Biochemist: Which surface of the target does this binder cover?

Structural biologist: A helix and the neighbouring strands and loops of a TIGR03618 family F420-dependent PPOX class oxidoreductase. The binder is a helical minibinder of 93 residues.

Biochemist: The target sequence is: MSIRLSREEAWEVLAAAHTGILTTLRADGMPIALPVWFVALDERVYVGTPARTKKVARVRRDPRVSFLVESGARWAELVGVHLTGRARVVDEPDLVARVVDALNEKYRAFRTPPEAMPEGTRRYYDVARAVLEIVPDERVLTWDNSRLGIED

The starting binder is: SKRILIIGLIGLLEEIKNEFEAEGDKKEVELDAKDIKEDVKKLKDVNLEIAKKIEKALDELIDLAKDPNSTKEEIIKKIEKIMSLFRELLKYA

In silico complex, binder last:
Amino acid sequence: MSIRLSREEAWEVLAAAHTGILTTLRADGMPIALPVWFVALDERVYVGTPARTKKVARVRRDPRVSFLVESGARWAELVGVHLTGRARVVDEPDLVARVVDALNEKYRAFRTPPEAMPEGTRRYYDVARAVLEIVPDERVLTWDNSRLGIED
Amino acid sequence: SKRILIIGLIGLLEEIKNEFEAEGDKKEVELDAKDIKEDVKKLKDVNLEIAKKIEKALDELIDLAKDPNSTKEEIIKKIEKIMSLFRELLKYA
């Protein structure tokens, strides 16, 4: 009995997840893990962010990243999909537009209107935006503890 | 636009300050300041005098970041000065 997800199941879990944890590296190798909104398209992960942020700067210096989605409250219900890979800033206009459309569809109902935001937060909406593309390594680490058959 | 770039750089500097205040990684500050210097080259036509002050302050920040004896307070104050200069530059954008 395997707790692993198939590749198709893993990408379904990724696509359904609300937030993911993106880890990028400082110059000294310290991992910086941040929650992000994202979309899964064509077995890649896409994150929208202001063009001038530390996560973009870190990716430009060192493209190695990891990405995690997880769920479950009870140990026997824990589900995780963890990938490692490389990130880049997307330059292709058609891909940017496609990702932006997908992000809008996924998150429209959860956005705070700009007029309801604090002043400091609002200025981030007045800045240039970027899209990060995360290309996963071939292997994806997965688990679904419900497959162990352990009763809680 | 140059206005959008300046606003983005102020936001980036706030992030840099907050991260440095929490973690104290001078190498990250050095790298960030060098990246910002490249963007300042695009802003000289907004106001040359202020852009040159920003470049000089960024050079001073890089020197502080490379100095093992510099204090956290010195670096934070220099970041805040650079943010103030960008806010002044924004008035001309």

Structural biologist: All structures and mutation effects here are computed predictions, not measurements. Each variant is made from, and compared with, the best design so far, which I call the template.

Biochemist: Binder E15, in helix 1, lies against target T53 and K54 and hydrogen-bonds to the K54 backbone. Say what E15R does to the interaction.

Structural biologist: It is predicted to loosen it greatly, leaving no reliable placement for the binder. Arginine probably loses that hydrogen bond and repels the lysine.

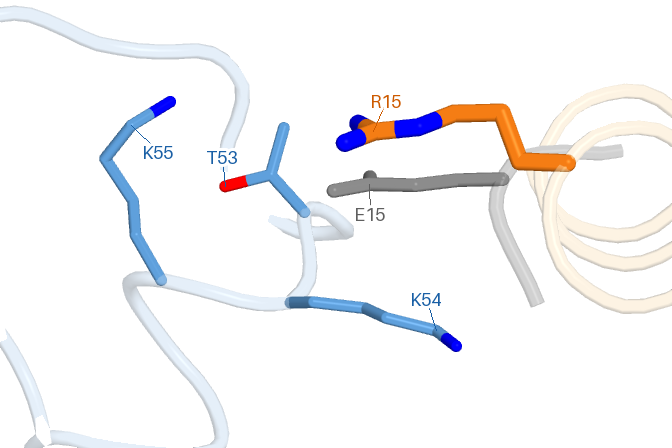
E15R by target T53, K54 and K55, with the old side chain gray, the new one orange and target residues blue. In every panel, a dashed line is a polar contact in that particular model; the discussion ignores those that don't recur across predictions.

Biochemist: Binder D32, in helix 2, forms salt bridges with target K54 and R61. Would you expect D32Q to help engagement?

Structural biologist: No, it should hinder it severely. The binding mode becomes uncertain, perhaps because a neutral amide cannot replace a charge shared between two basic partners.

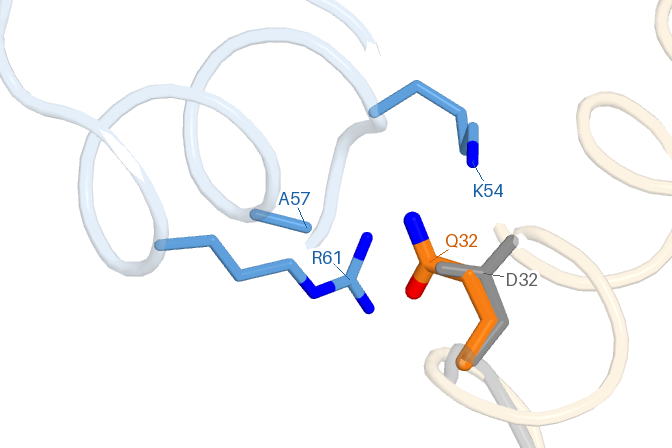
D32Q laid onto the template's pose, with target K54, A57 and R61.

Biochemist: Binder E28, also in helix 2, touches target R26, hydrogen-bonds to the A27 backbone and pairs with K54 and R61. Does E28N weaken binding?

Structural biologist: Yes, predicted binding falls sharply, with no trustworthy pose. Asparagine is likely too short, and lacks the charge, to serve those partners.

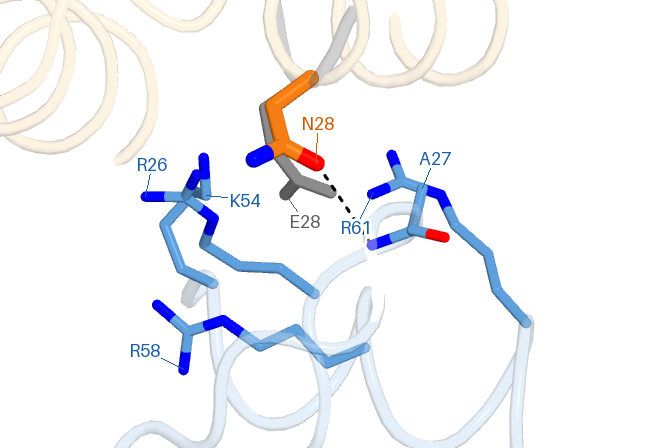
E28N among target R26, A27, K54, R58 and R61.

Biochemist: In helix 1, binder I4 rests on target V127 and A128, and binder L12 on target R52, T53 and K54. Is I4Q with L12F an upgrade?

Structural biologist: Yes, a predicted upgrade, and it becomes the template. Q4 keeps the old contacts and adds a hydrogen bond to target D126. F12 covers the same residues as leucine, while binder L9 and D39 settle against target R52. The new bond or the broader ring could be responsible; their effects aren't separated.

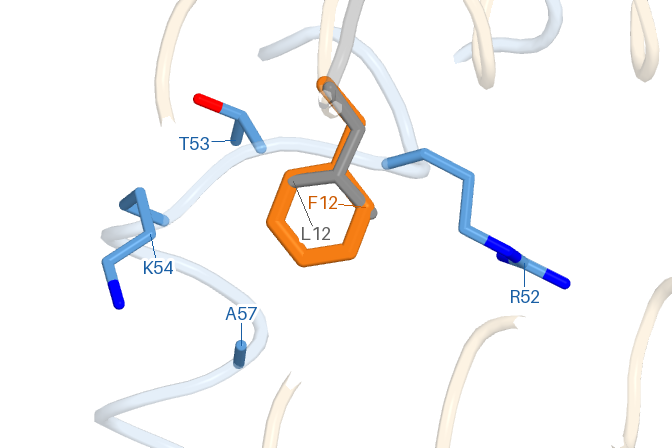
L12F beside target R52, T53, K54 and A57.

Biochemist: Binder E28 still reaches target R26, A27, K54 and R61. Does the E28A variant show enhanced affinity?

Structural biologist: No, computed affinity is much diminished, and the complex is poorly defined. A methyl group offers neither salt bridges nor hydrogen bonds, which likely explains it.

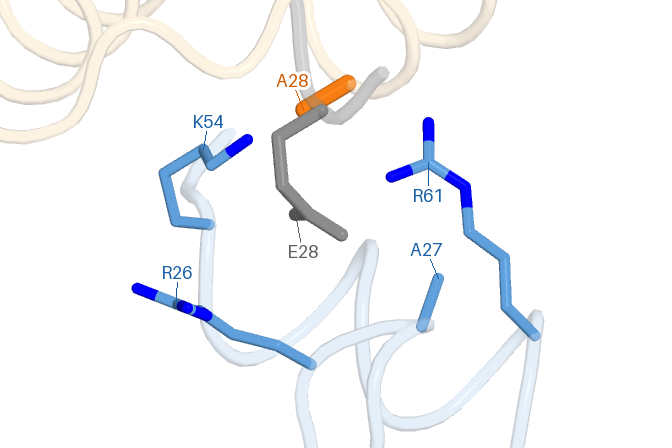
E28A with target R26, A27, K54 and R61.

Biochemist: Binder F12 lies over target R52, T53 and K54. Should F12Q go into affinity maturation?

Structural biologist: No; it seems to undermine predicted binding badly, and no dependable pose emerges. This spot probably wants a nonpolar group against the hydrocarbon parts of those side chains.

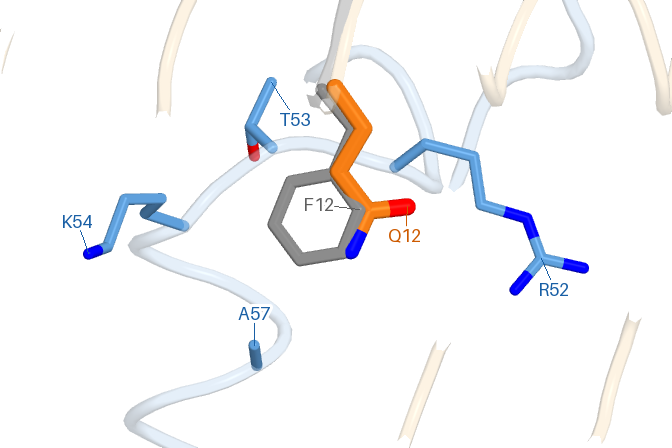
F12Q beside target R52, T53, K54 and A57.

Biochemist: Binder loop residue D25 pairs with target R26 but sits near target D28, a like charge. Binder E28 has its K54 and R61 bridges. What does D25E with E28P do to the interaction?

Structural biologist: It greatly loosens the modelled interaction, and the new contacts can't be trusted. Proline removes the carboxylate and may distort helix 2. That fits the other E28 mutations, though D25E could contribute.

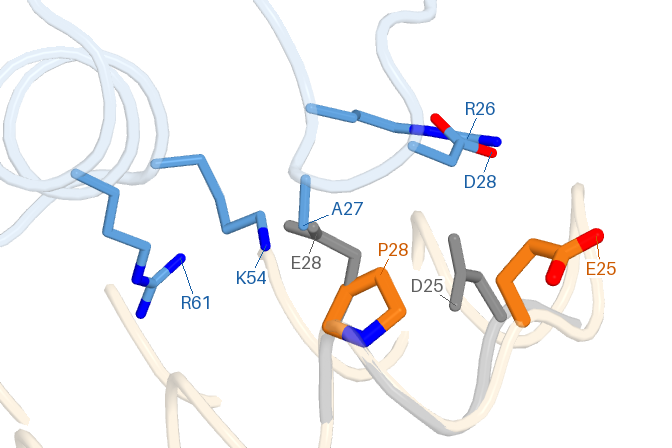
D25E and E28P laid onto the template's pose, with target R26, A27, D28, K54 and R61.

Biochemist: Binder L31, in helix 2, leans on target R61 and hydrogen-bonds to it through the backbone. Would you expect L31D to help?

Structural biologist: No, it should hinder engagement. D31 hardly reaches R61, and binder E28 loses target A27 and trades R61 for R58. Leucine may help position the arginine in a way an extra acid cannot.

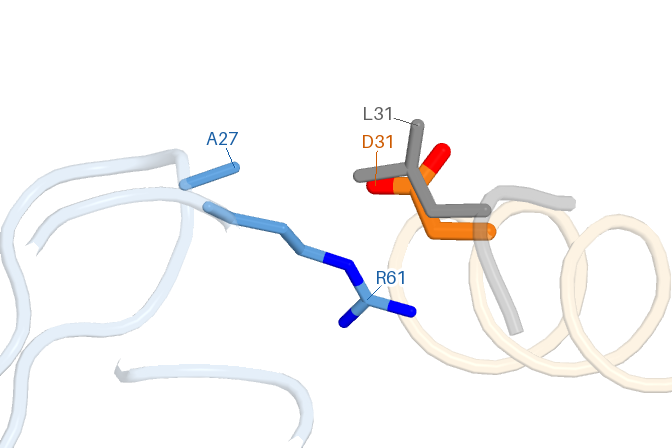
L31D with target A27 and R61.

Biochemist: A turn further along, binder D35 forms a salt bridge with target R61. Does D35N weaken binding?

Structural biologist: Yes, it is predicted to. N35 only grazes target A57, and both the bridge and binder L31's backbone bond to R61 disappear. Since the shape is nearly unchanged, the lost charge is the likely cause.

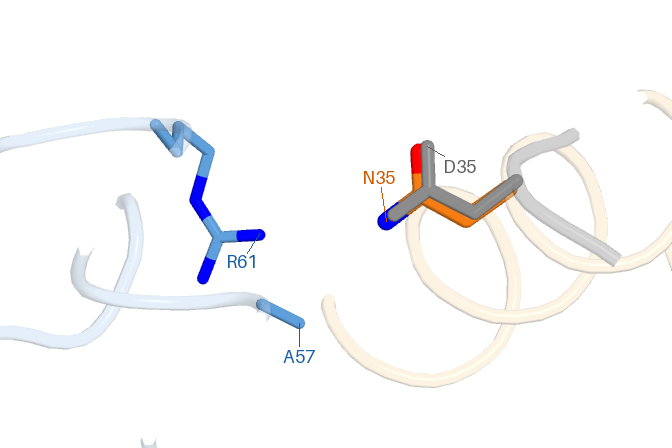
D35N with target A57 and R61.

Biochemist: Binder Q4 hydrogen-bonds to target D126, and binder L31 lies against target R61. Is Q4E with L31D an upgrade?

Structural biologist: No, a predicted downgrade. E4 keeps target V127 and A128 but loses D126, plausibly through repulsion. D31 retains only the backbone bond, and binder E28 again switches from target R61 to R58. L31D is unfavorable alone, so Q4E's share is unclear.

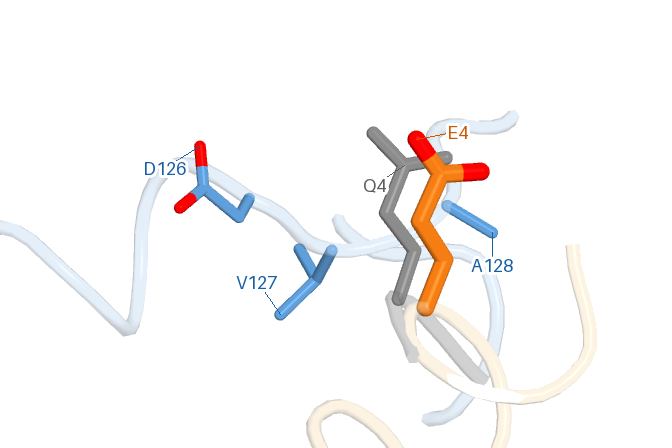
Q4E by target D126, V127 and A128.

Biochemist: Back to binder F12, over target R52, T53 and K54. Does F12R enhance affinity?

Structural biologist: No, expected affinity is greatly diminished, with no convincing placement. Arginine presumably gives up nonpolar packing while bringing positive charge to a basic patch.

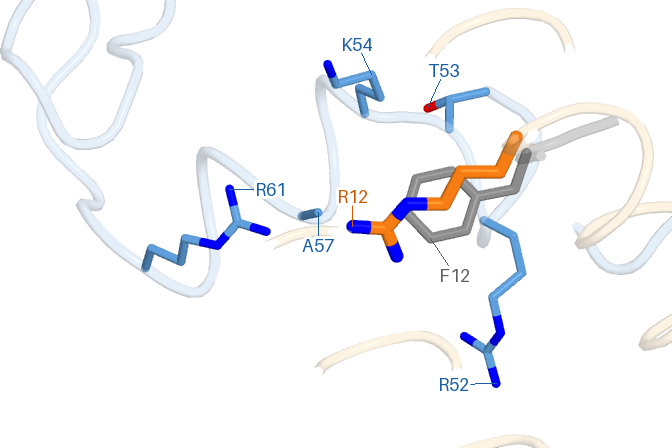
F12R among target R52, T53, K54, A57 and R61.

Biochemist: Binder D25 still bridges to target R26, close to target D28. Should D25Y go into affinity maturation?

Structural biologist: Yes; it seems to boost predicted binding, and joins the template. Y25 only brushes R26, while binder E23 exchanges its salt bridge with R26 for a backbone hydrogen bond. Relief of repulsion from target D28 may help, but the contacts don't clearly explain the gain.

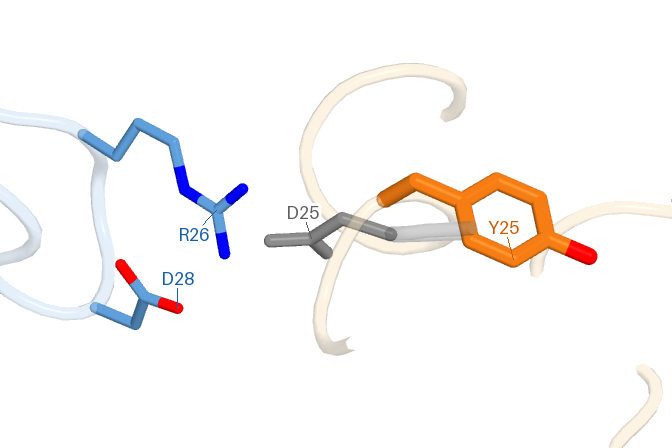
D25Y with target R26 and D28.

Biochemist: Binder I16, in helix 1, makes only glancing contact with target K54. Say what I16Y does to the interaction.

Structural biologist: It loosens it greatly in the prediction. Yet Y16 presses against K54, and binder F12 gains target A57, so the contacts don't account for the loss. Possibly the ring crowds a lysine that several binder acids share.

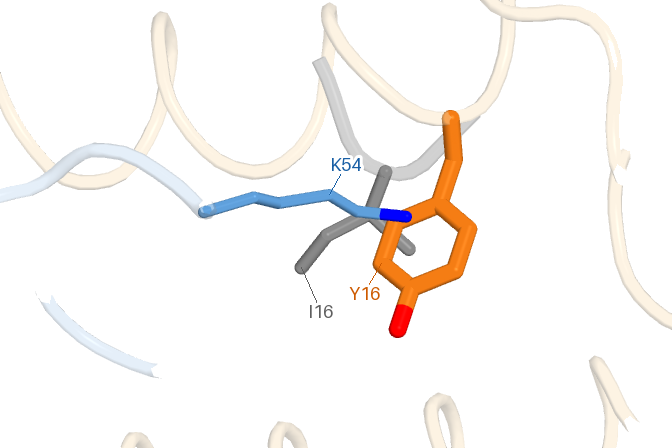
I16Y beside target K54.

Biochemist: Binder E23, in helix 1, now has that backbone hydrogen bond to target R26. Would you expect E23S to help?

Structural biologist: Yes, it should help a great deal, and this variant becomes the template. S23 scarcely meets R26, but binder Y25 now nestles against target R26 and D28 and hydrogen-bonds to the D28 backbone. The smaller residue probably lets the tyrosine settle in.

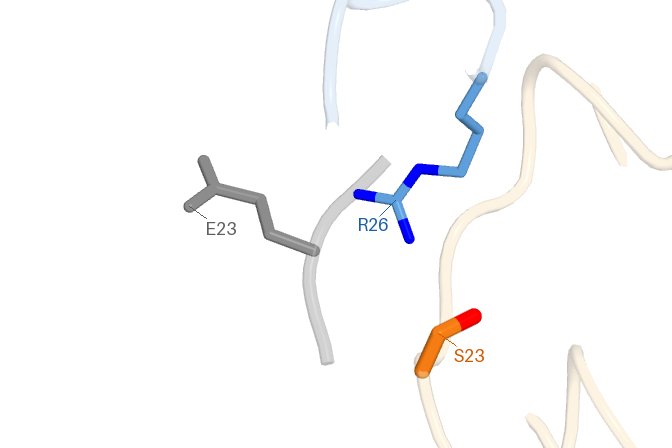
E23S by target R26, with the previous binder laid onto the new pose.

Biochemist: Binder Y25 holds target R26 and D28, while binder M83, in helix 4, has no consistent target contact. Does Y25D with M83K weaken binding?

Structural biologist: Yes, predicted binding drops steeply. D25 pairs with R26 but again sits near target D28's like charge, and K83 finds no regular partner. Losing the tyrosine's contacts is a plausible cause, though M83K might disturb the binder's fold.

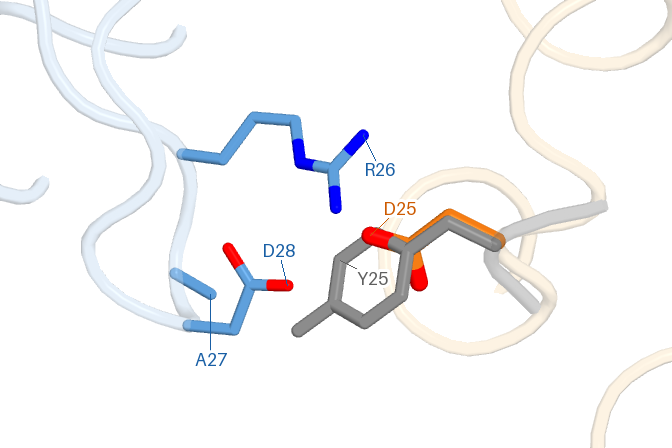
Y25D with target R26, A27 and D28.

Biochemist: In this template, binder E28 contacts target R26 and the A27 backbone, and bridges K54 and R58. Is E28N an upgrade here?

Structural biologist: No, a large predicted downgrade. N28 merely skims R26, A27 and K54. Binder Y25 loses its R26 packing and its hydrogen bond, and binder E19 stops resting on K54. The glutamate seems to support its neighbours' contacts too.

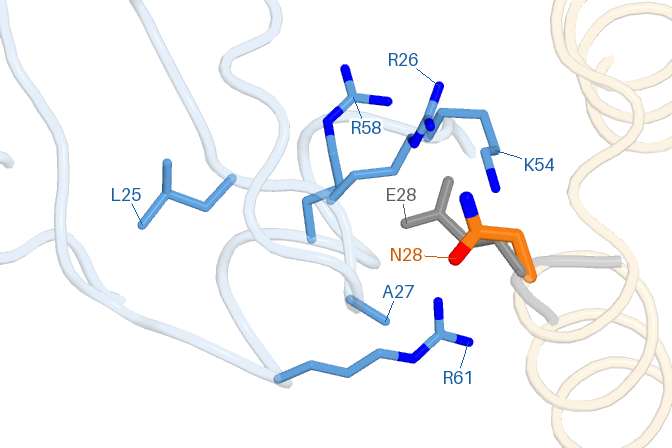
E28N among target R26, A27, K54, R58 and R61.

Biochemist: Which design ranks best overall?

Structural biologist: The one carrying I4Q, L12F, E23S and D25Y, predicted to bind far better than the start, with a confidently modelled interface. Its sequence is: SKRQLIIGLIGFLEEIKNEFEASGYKKEVELDAKDIKEDVKKLKDVNLEIAKKIEKALDELIDLAKDPNSTKEEIIKKIEKIMSLFRELLKYA

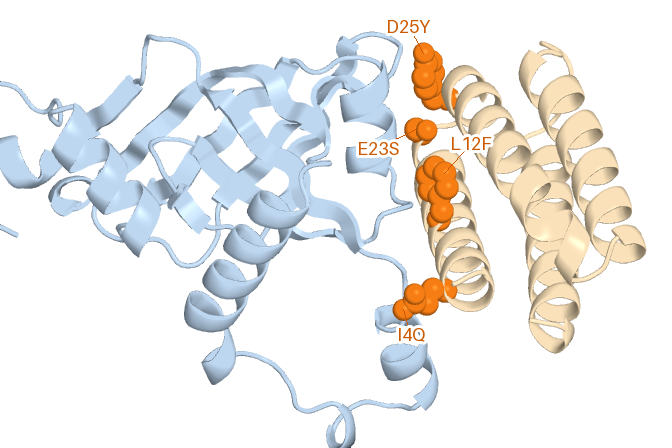
The final complex, target pale blue and binder pale orange, with side chains that differ from the start as orange spheres.

Biochemist: So what does this target want from a binder?

Structural biologist: The predictions favor acids facing its basic residues: binder E15 at the K54 backbone, E19 and E28 at K54 and R58, D32 between K54 and R61, D35 at R61, and D39 at R52. The case for E19 and D39 rests on contacts alone.

Around those acids, they favor nonpolar packing from binder F12 and L31, and a tyrosine at 25 with a small serine at 23. Binder Q4 appears to suit the target's D126 loop, though its benefit isn't separated from F12's.

They argue against neutralizing binder positions 28, 32 or 35, reversing the charge at 15, or placing a polar residue at 12 or a bulky tyrosine at 16. Nor is negative charge favored everywhere on this basic surface: aspartate ranks below leucine at 31 and below tyrosine at 25.